Designing a minibinder against a putative zinc protease from Oleiphilus

Our target is a putative ATP-dependent zinc protease domain-containing protein from an unclassified Oleiphilus.

The target sequence, possibly one domain of the protein: MSHDNFSKNGNLSEEQTIVGSSFAKYLDGKILLGAVEYADLPGLHLFNVQVRVDTGANNSSLHVENIEYEERDNETWVSFDLPKDVFPDRRASRRSAKLVDKRLVKTNNEAKEKRCLIEASVCIGKSHWTIPITLTDRSNMRYPMLLGRTAMAGRALVDPESEYIQSAYRMSVNYA

The starting minibinder: QDEDEDEDELEEIIAEFMAKLAESEEEFYYDLRYLIYLLQRLGASDKQIAKAAKEYMKMWKEEQQ

Predicted structure:
């Protein structure tokens, strides 16, 4: 009997007819994610980002352009562009974040790439948490964001045959 | 006790959001609507939502001067 899971998700009753409303959205306190979800990064004012959920990747990544470094109060900060042609739900803009690390990440084309790492709160469905995320050029990728194992460990289970389990509702955005 | 912990977690989200202001009036109203929507989706209380929205509006008005 799985009615208890549905009643725990009763806050989603208006979405019962949408894919994902017939499935549990959580299992054993972990969020269920499909192969693709929508995510928000509120500290970057970045909303409704399609994110590839990828258990084969250790590190999360976010598409950025024009990375520059700044010193602020004995800490290194990184600034970068979030271009509108990649992130259509918001204006083209420049953002900054504290540099946490520079991390070597394996790529298909080269042995390793050195990427900036930041921390950011991510919101998916009704869940939120802080993730480490690398900044890189993803212009040749289908999705502008990738959620890797370091962001999912202890938090998430992935159902690879589903998509948008948590993203039954999105805010429509027009700057008209 | 349980309700207090939820509010504390959302305050971090709010603080991160507040660290950046919109660059135009159109973006301000979009960001404000989105902040309210996001906090509602995350289960914030009406009191917490109203406080966050008021703070963002205050910051915007001060930036215009």
């Amino acid at each position: 009997m799985s009615h208890d899971n549905f009643s725990k998700n009763g806050n989603l009753s208006e979405e019962q007819t949408i894919v994902g409303s017939s499935f549990a959205k959580y299992l054993d306190g972990k969020i269920l994610l499909g192969a693709v979800e929508y995510a928000d990064l509120p500290g970057l004012h970045l909303f409704n980002v399609q994110v590839r959920v990828d258990t084969g990747a250790n590190n999360s990544s976010l598409h950025v352009e024009n990375i520059e470094y700044e010193e602020r109060d004995n800490e290194t900060w990184v600034s970068f562009d979030l271009p509108k042609d990649v992130f259509p739900d918001r204006r083209a803009s420049r953002r900054s974040a504290k540099l946490v690390d520079k991390r070597l990440v394996k790529t298909n084309n080269e042995a390793k790439e050195k990427r900036c790492l930041i921390e950011a709160s991510v919101c998916i469905g009704k869940s939120h948490w802080t993730i480490p995320i690398t900044l890189t050029d993803r212009s040749n990728m289908r999705y502008p964001m990738l959620l890797g194992r370091t962001a999912m460990a202890g938090r998430a289970l992935v159902d690879p045959e589903s998509e948008y389990i948590q993203s039954a509702y999105r805010m429509s955005v027009n700057y008209a | 006790q349980d309700e207090d912990e939820d509010e504390d977690e959302l305050e971090e989200i709010i603080a991160e959001f507040m660290a950046k202001l919109a660059e135009s009036e159109e973006e301000f109203y979009y960001d404000l609507r989105y902040l309210i929507y996001l906090l509602q989706r995350l289960g914030a209380s009406d009191k917490q939502i109203a406080k966050a929205a008021k703070e963002y509006m205050k910051m915007w008005k001060e930036e215009q001067q």

All structures and binding outcomes here are predicted by a model, and none is measured.

We begin with E9H, which leaves the binder's predicted hold on the target about where it was. The glutamate, in the binder's first helix, only grazes target H128, and histidine does the same, so its charge probably matters little. The starting design remains our template, the best so far, on which each new design is built.

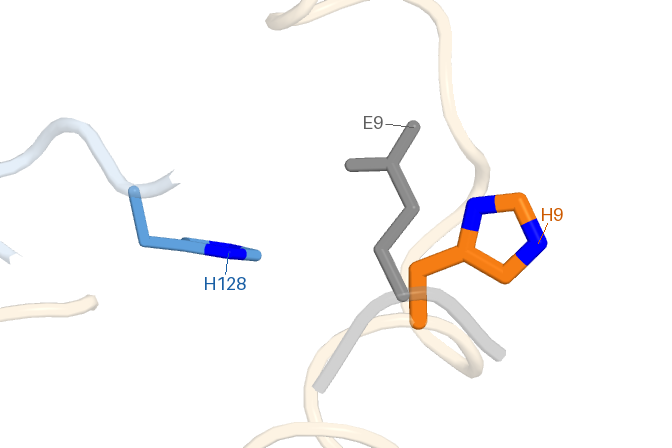
E9H beside target H128, with the old side chain in gray, the new one in orange and target residues in blue. In every panel, a dashed line is a polar contact in that particular model; the text follows the consensus of the predictions, so the two can differ.

Next come F17T and Y30N, which bring a large loss in predicted affinity. In the template, binder F17 lies against target P42, H45 and F47, while Y30, in the second helix, rests on target F47, M171, V173 and Y175. The model cannot place the variant reliably. Trading both rings for small polar groups probably removes too much hydrophobic surface, though we cannot divide the blame.

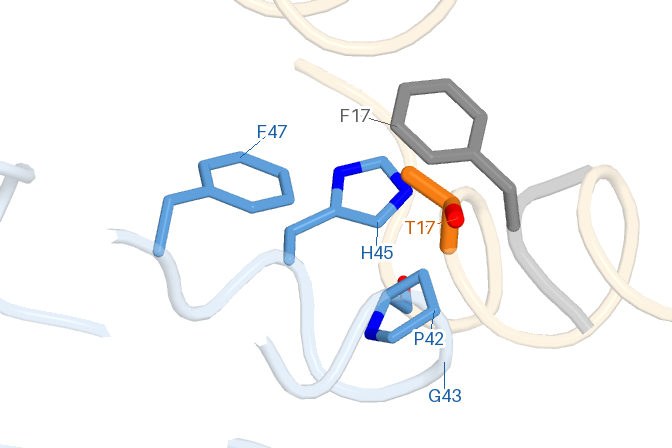
F17T near target P42, H45 and F47, with the variant laid onto the template's pose.

With L10Q, E16Q, F17D and D31Y, predicted binding deteriorates sharply. In the template, L10 leans on target H128, E16 hydrogen bonds to target S121, and D31 to target H45. The variant has no dependable pose. Burying an aspartate where F17 sat should be costly, but the other mutations may contribute.

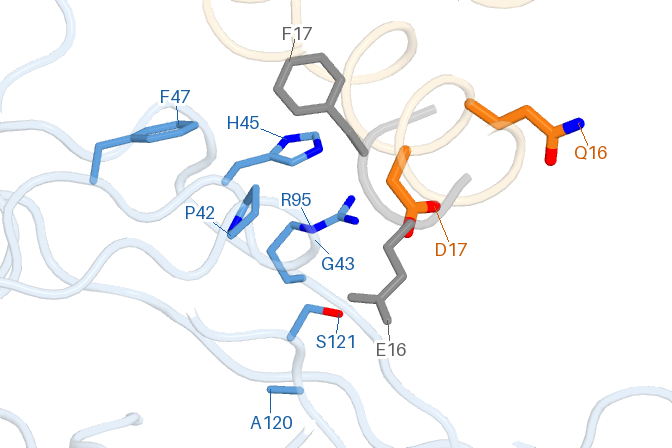
F17D and E16Q near target P42, H45, F47 and S121.

According to the prediction, I13L, F17Y, E27W and Y30I make the binder much worse at holding the target. Binder I13 normally fits against target P42 and H128, and E27 just brushes target R91. Again the placement is uncertain. Even similar side chains differ in shape, and reshaping positions 13, 17 and 30 together may spoil the fit.

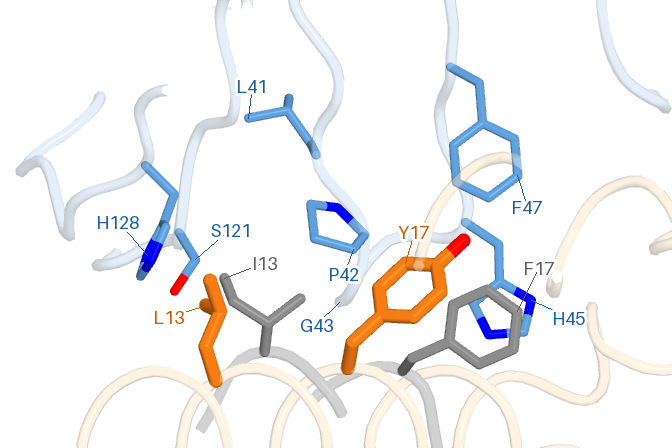
I13L and F17Y near target P42, H45, F47 and H128, with the variant laid onto the template's pose.

Now take Y34H, which tightens the predicted hold. The tyrosine, in the second helix, hydrogen bonds to target D40 and touches F47 and M171. Histidine keeps the contact with F47 and hydrogen bonds to target D89 instead. Elsewhere, binder E16 reaches target G43, and the backbone of binder K20 switches from target H45 to R91. A smaller ring that can still hydrogen bond seems to let the binder settle differently. This becomes the template.

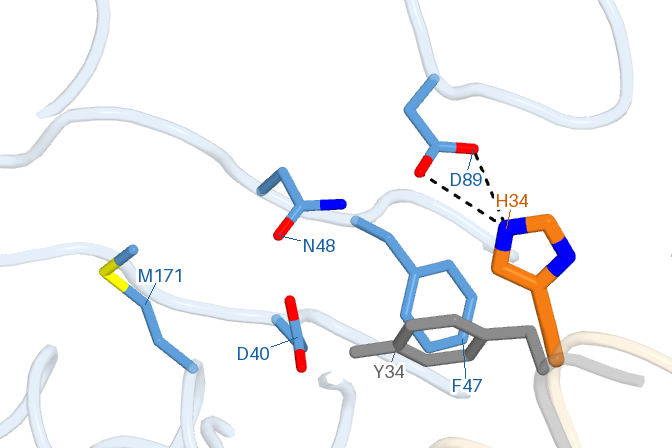
Y34H among target D40, F47, D89 and M171.

The variant with F17N, D31Q, Q40V and R41Y shows a steep drop in predicted affinity. In the template, binder D31 forms a salt bridge with target R91, and binder R41 forms one with target D40 while hydrogen bonding to the backbone of G125. Binder Q40 has no lasting partner. No trustworthy pose emerges, plausibly because these charge pairs vanish along with the F17 ring.

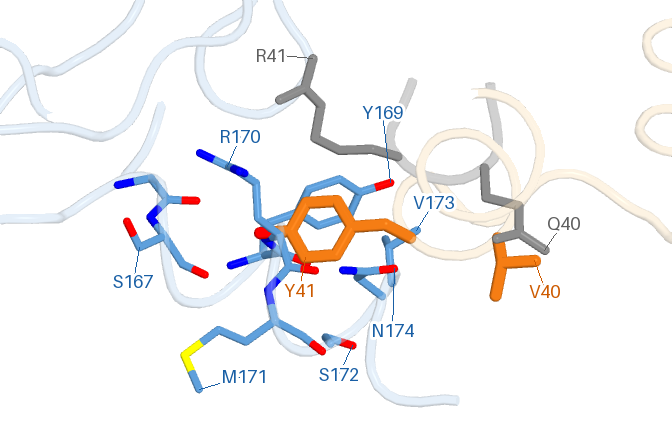
R41Y and Q40V near target Y169, R170 and M171, with the variant laid onto the template's pose.

With L21F and Y37N, predicted binding improves. Binder L21, in the loop after the first helix, hardly reaches target R91, whereas phenylalanine lies against target L44, H45, R95 and S96. Binder Y37 touches target F47 and hydrogen bonds to R170, and asparagine gives that up. The pose also shifts, so although the new ring is a tempting explanation, the credit belongs to the pair. We carry both forward.

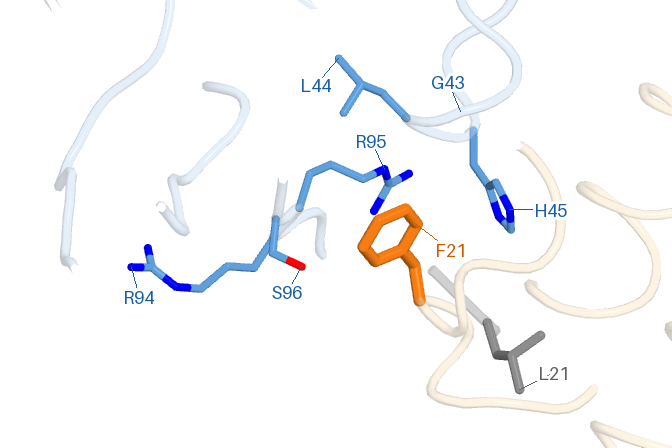
L21F near target L44, H45, R95 and S96, with the old binder laid onto the new pose.

The prediction for E12Q, F17M, K20N and E27D is a binder better at holding the target. Positions 12 and 20 had no steady partners in the template. Now Q12 hydrogen bonds to target T130, and N20 to the backbone of target G43 and S96, while its own backbone bonds to H45 and R91. M17 loses target F47 but keeps P42 and H45, including the backbone hydrogen bond to H45.

In the second helix, binder D27 and its neighbor E26 both gain salt bridges to target R90, although back in the loop F21 lets go of target L44 and H45. The added polar contacts probably outweigh the lost packing, but no mutation is tested alone. All four enter the template.

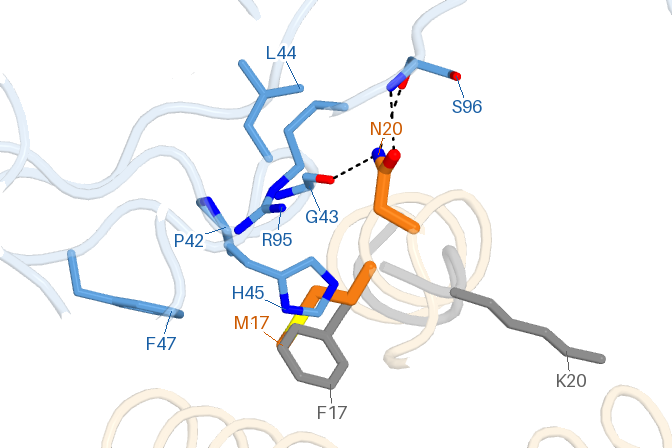
F17M and K20N among target P42, G43, H45, R95 and S96.

E26Y loosens the predicted hold. The glutamate lies along target R90 and pairs with its charge. Tyrosine instead touches target R91 and hydrogen bonds to the backbone of D89, while binder Y30 loses its own hydrogen bond to D89. Beside this arginine-bearing loop, a negative charge appears to be worth more than a ring, and we keep E26.

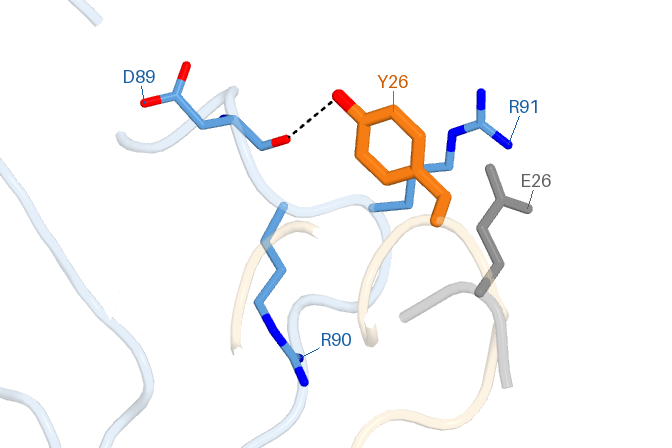
E26Y beside target D89, R90 and R91.

For Q12E, E16Q, Y30K and R41E, predicted affinity falls a long way. E12 loses the hydrogen bond to target T130, although Q16 preserves those to S121. The template's Y30 rests on target D89, R90 and R91, but lysine finds no steady partner, and binder E26 and D27 lose their salt bridges to R90. E41 abandons target D40 and G125 to pair with R170. That new salt bridge apparently cannot make up for the combined losses.

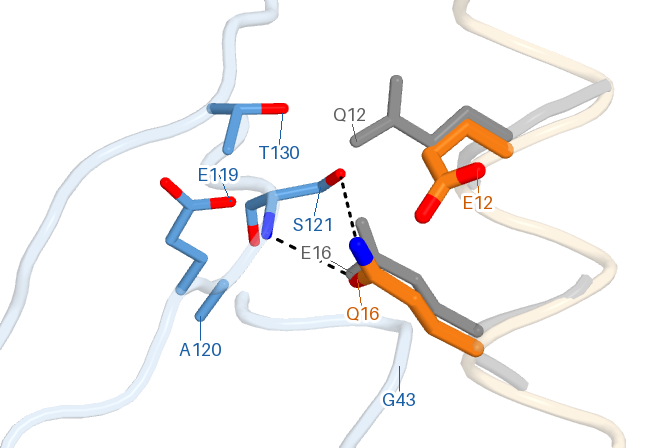
E16Q and Q12E near target G43, S121 and T130.

With L10A, I13P, R41E and L42D, predicted binding is far weaker than the template's, and the model finds no convincing placement. L10 was only skimming target H128, but proline at 13 removes a hydrophobic contact and may distort the first helix. Binder L42 normally rests on target K126 and H128. Acids at 41 and 42 could both lose that packing and repel target D40.

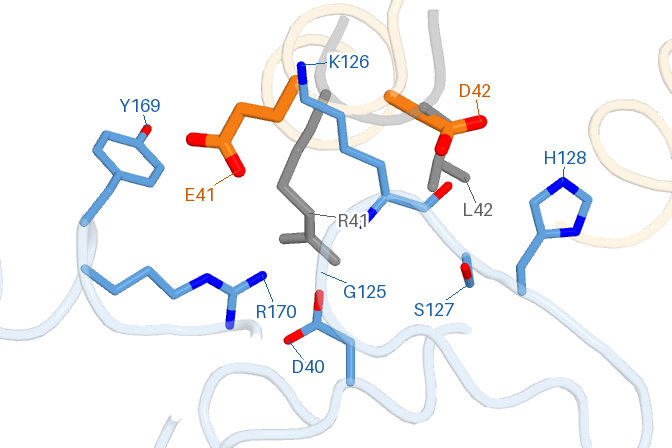
R41E and L42D near target D40, G125, K126 and H128, with the variant laid onto the template's pose.

According to the model, E9T, E16T, N20A and R41A leave the binder much less able to hold the target. In the template, E9 touches target H128, and the other side chains hydrogen bond to target S121, G43, S96 and G125. The variant's pose is unreliable. Every replacement is shorter, and alanine has no side-chain hydrogen bonding, so several anchors probably go at once.

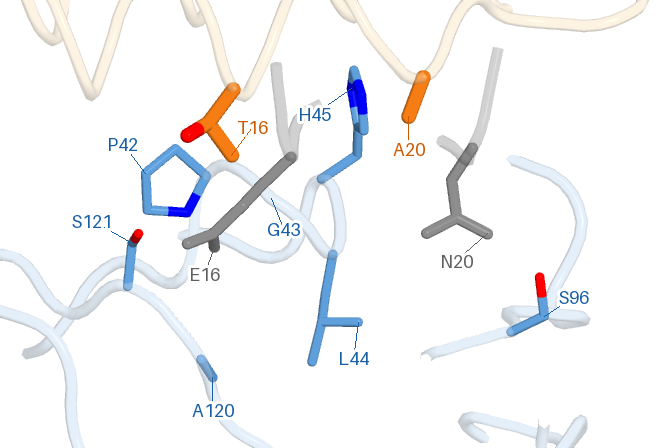
N20A and E16T near target G43, H45, S96 and S121.

N20Y, on its own, leaves the predicted hold much looser. Tyrosine keeps the backbone hydrogen bond to target H45 and lies against H45 and R95, but the asparagine's bonds to G43 and S96 are gone. Binder Q12 also loses target T130, and E16 loses part of its grip on S121. I read this as a site suited to a compact amide, where a bulky ring disturbs the neighboring helix.

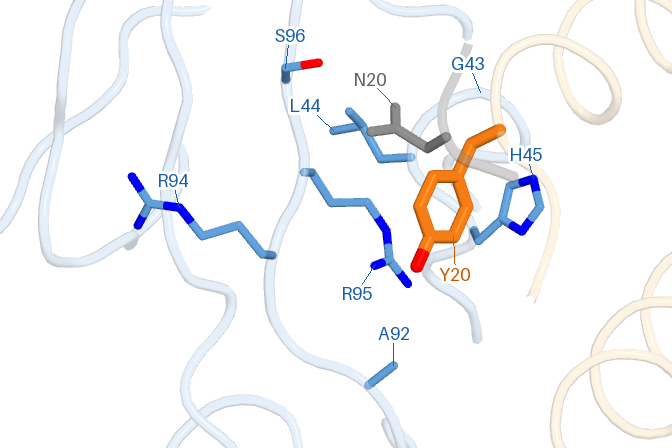
N20Y among target G43, H45, R95 and S96.

The pair D31H and R41N gives a large predicted loss of affinity. H31 hydrogen bonds to target H45, but no longer pairs with R91. N41 still bonds to the backbone of target G125 and adds a link to K126, but loses the salt bridge to D40. Neutral hydrogen bonds seem a poor substitute for these charge pairs, though we cannot say which matters more.

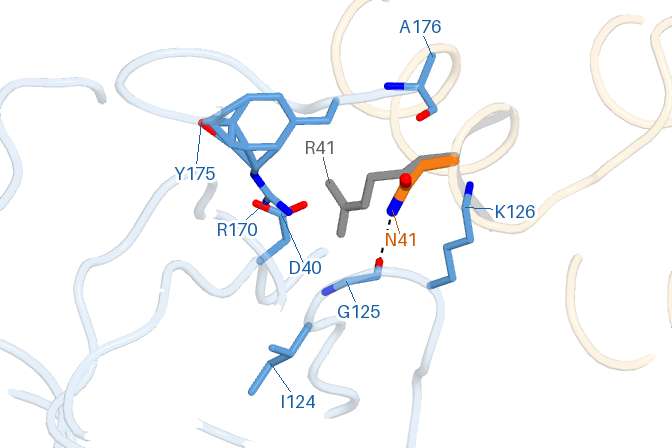
R41N near target D40, G125 and K126.

With A22K, Y29D, L38I and E62K, predicted binding deteriorates badly. Binder A22 was scarcely touching target R91, lysine there has no steady partner, and positions 29 and 62 stay clear of the target before and after. L38 sits on target P42 and C123, while isoleucine keeps P42 and trades C123 for D40 and F47. Binder A19 also loses its contact with target W77. These changes do not readily explain so large a drop.

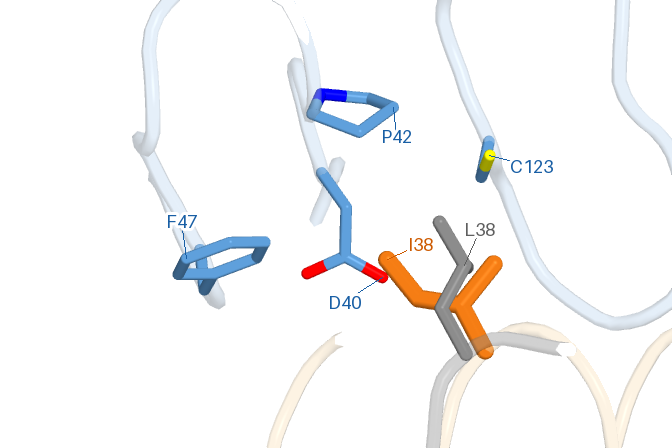
L38I among target D40, P42, F47 and C123.

The prediction for E16D and R33K is a binder about as good at holding the target as the template. Aspartate keeps a hydrogen bond to target S121, loses the one to its backbone and gains one to H128. Position 33 has no steady contact either way. Small gains and losses nearby seem to cancel, and the template stands.

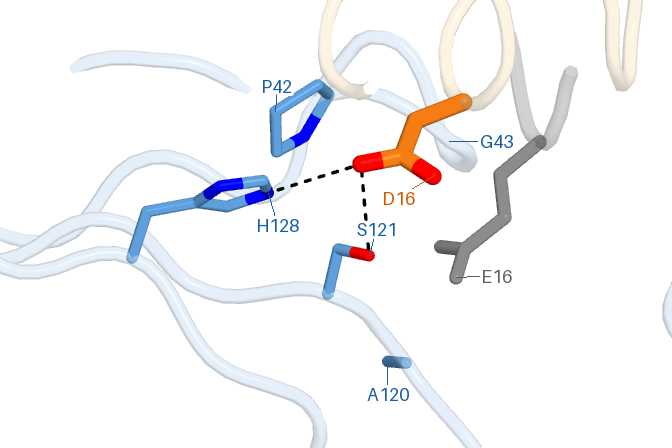
E16D near target G43, S121 and H128.

The best design overall therefore carries E12Q, F17M, K20N, L21F, E27D, Y34H and Y37N. It is predicted to bind far better than the start, with a confidently modelled interface.

Its sequence: QDEDEDEDELEQIIAEMMANFAESEEDFYYDLRHLINLLQRLGASDKQIAKAAKEYMKMWKEEQQ

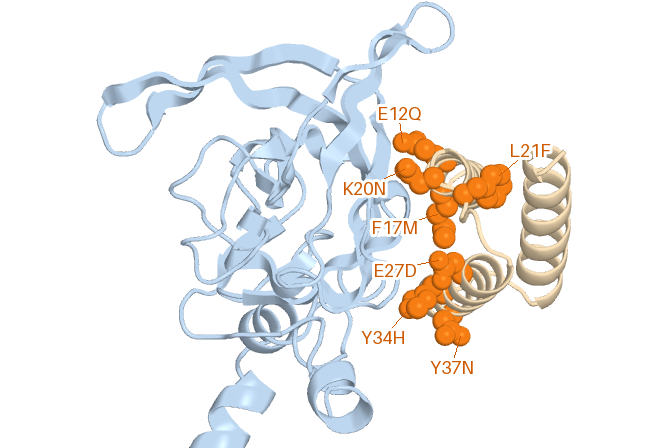
The final complex, with the target in pale blue, the binder in pale orange and side chains that differ from the start as orange spheres.

So what does this target want? The predictions favor hydrophobic side chains at binder positions 13, 17, 38 and 42, covering target P42, H45, C123 and H128. Phenylalanine and methionine both serve at 17. They favor a compact amide at 20 to bond with the target's backbone, and histidine over tyrosine at 34, beside target F47. Position 16 accepts either acid next to target S121, and glutamine at 12 reaches T130.

They also favor matched charges: acids at binder 26, 27 and 31 facing target R90 and R91, with tyrosine at 30 lying along that loop, and arginine at 41 facing target D40. Phenylalanine at 21 and asparagine at 37 are supported only as a pair, and positions 9 and 33 look tolerant.

The clearest things to avoid are tyrosine at 20 or 26, each of which weakens predicted binding by itself. Small polar residues at 17, and the loss of Y30 or R41, also go with large predicted losses, but always alongside other mutations, so those warnings are less certain.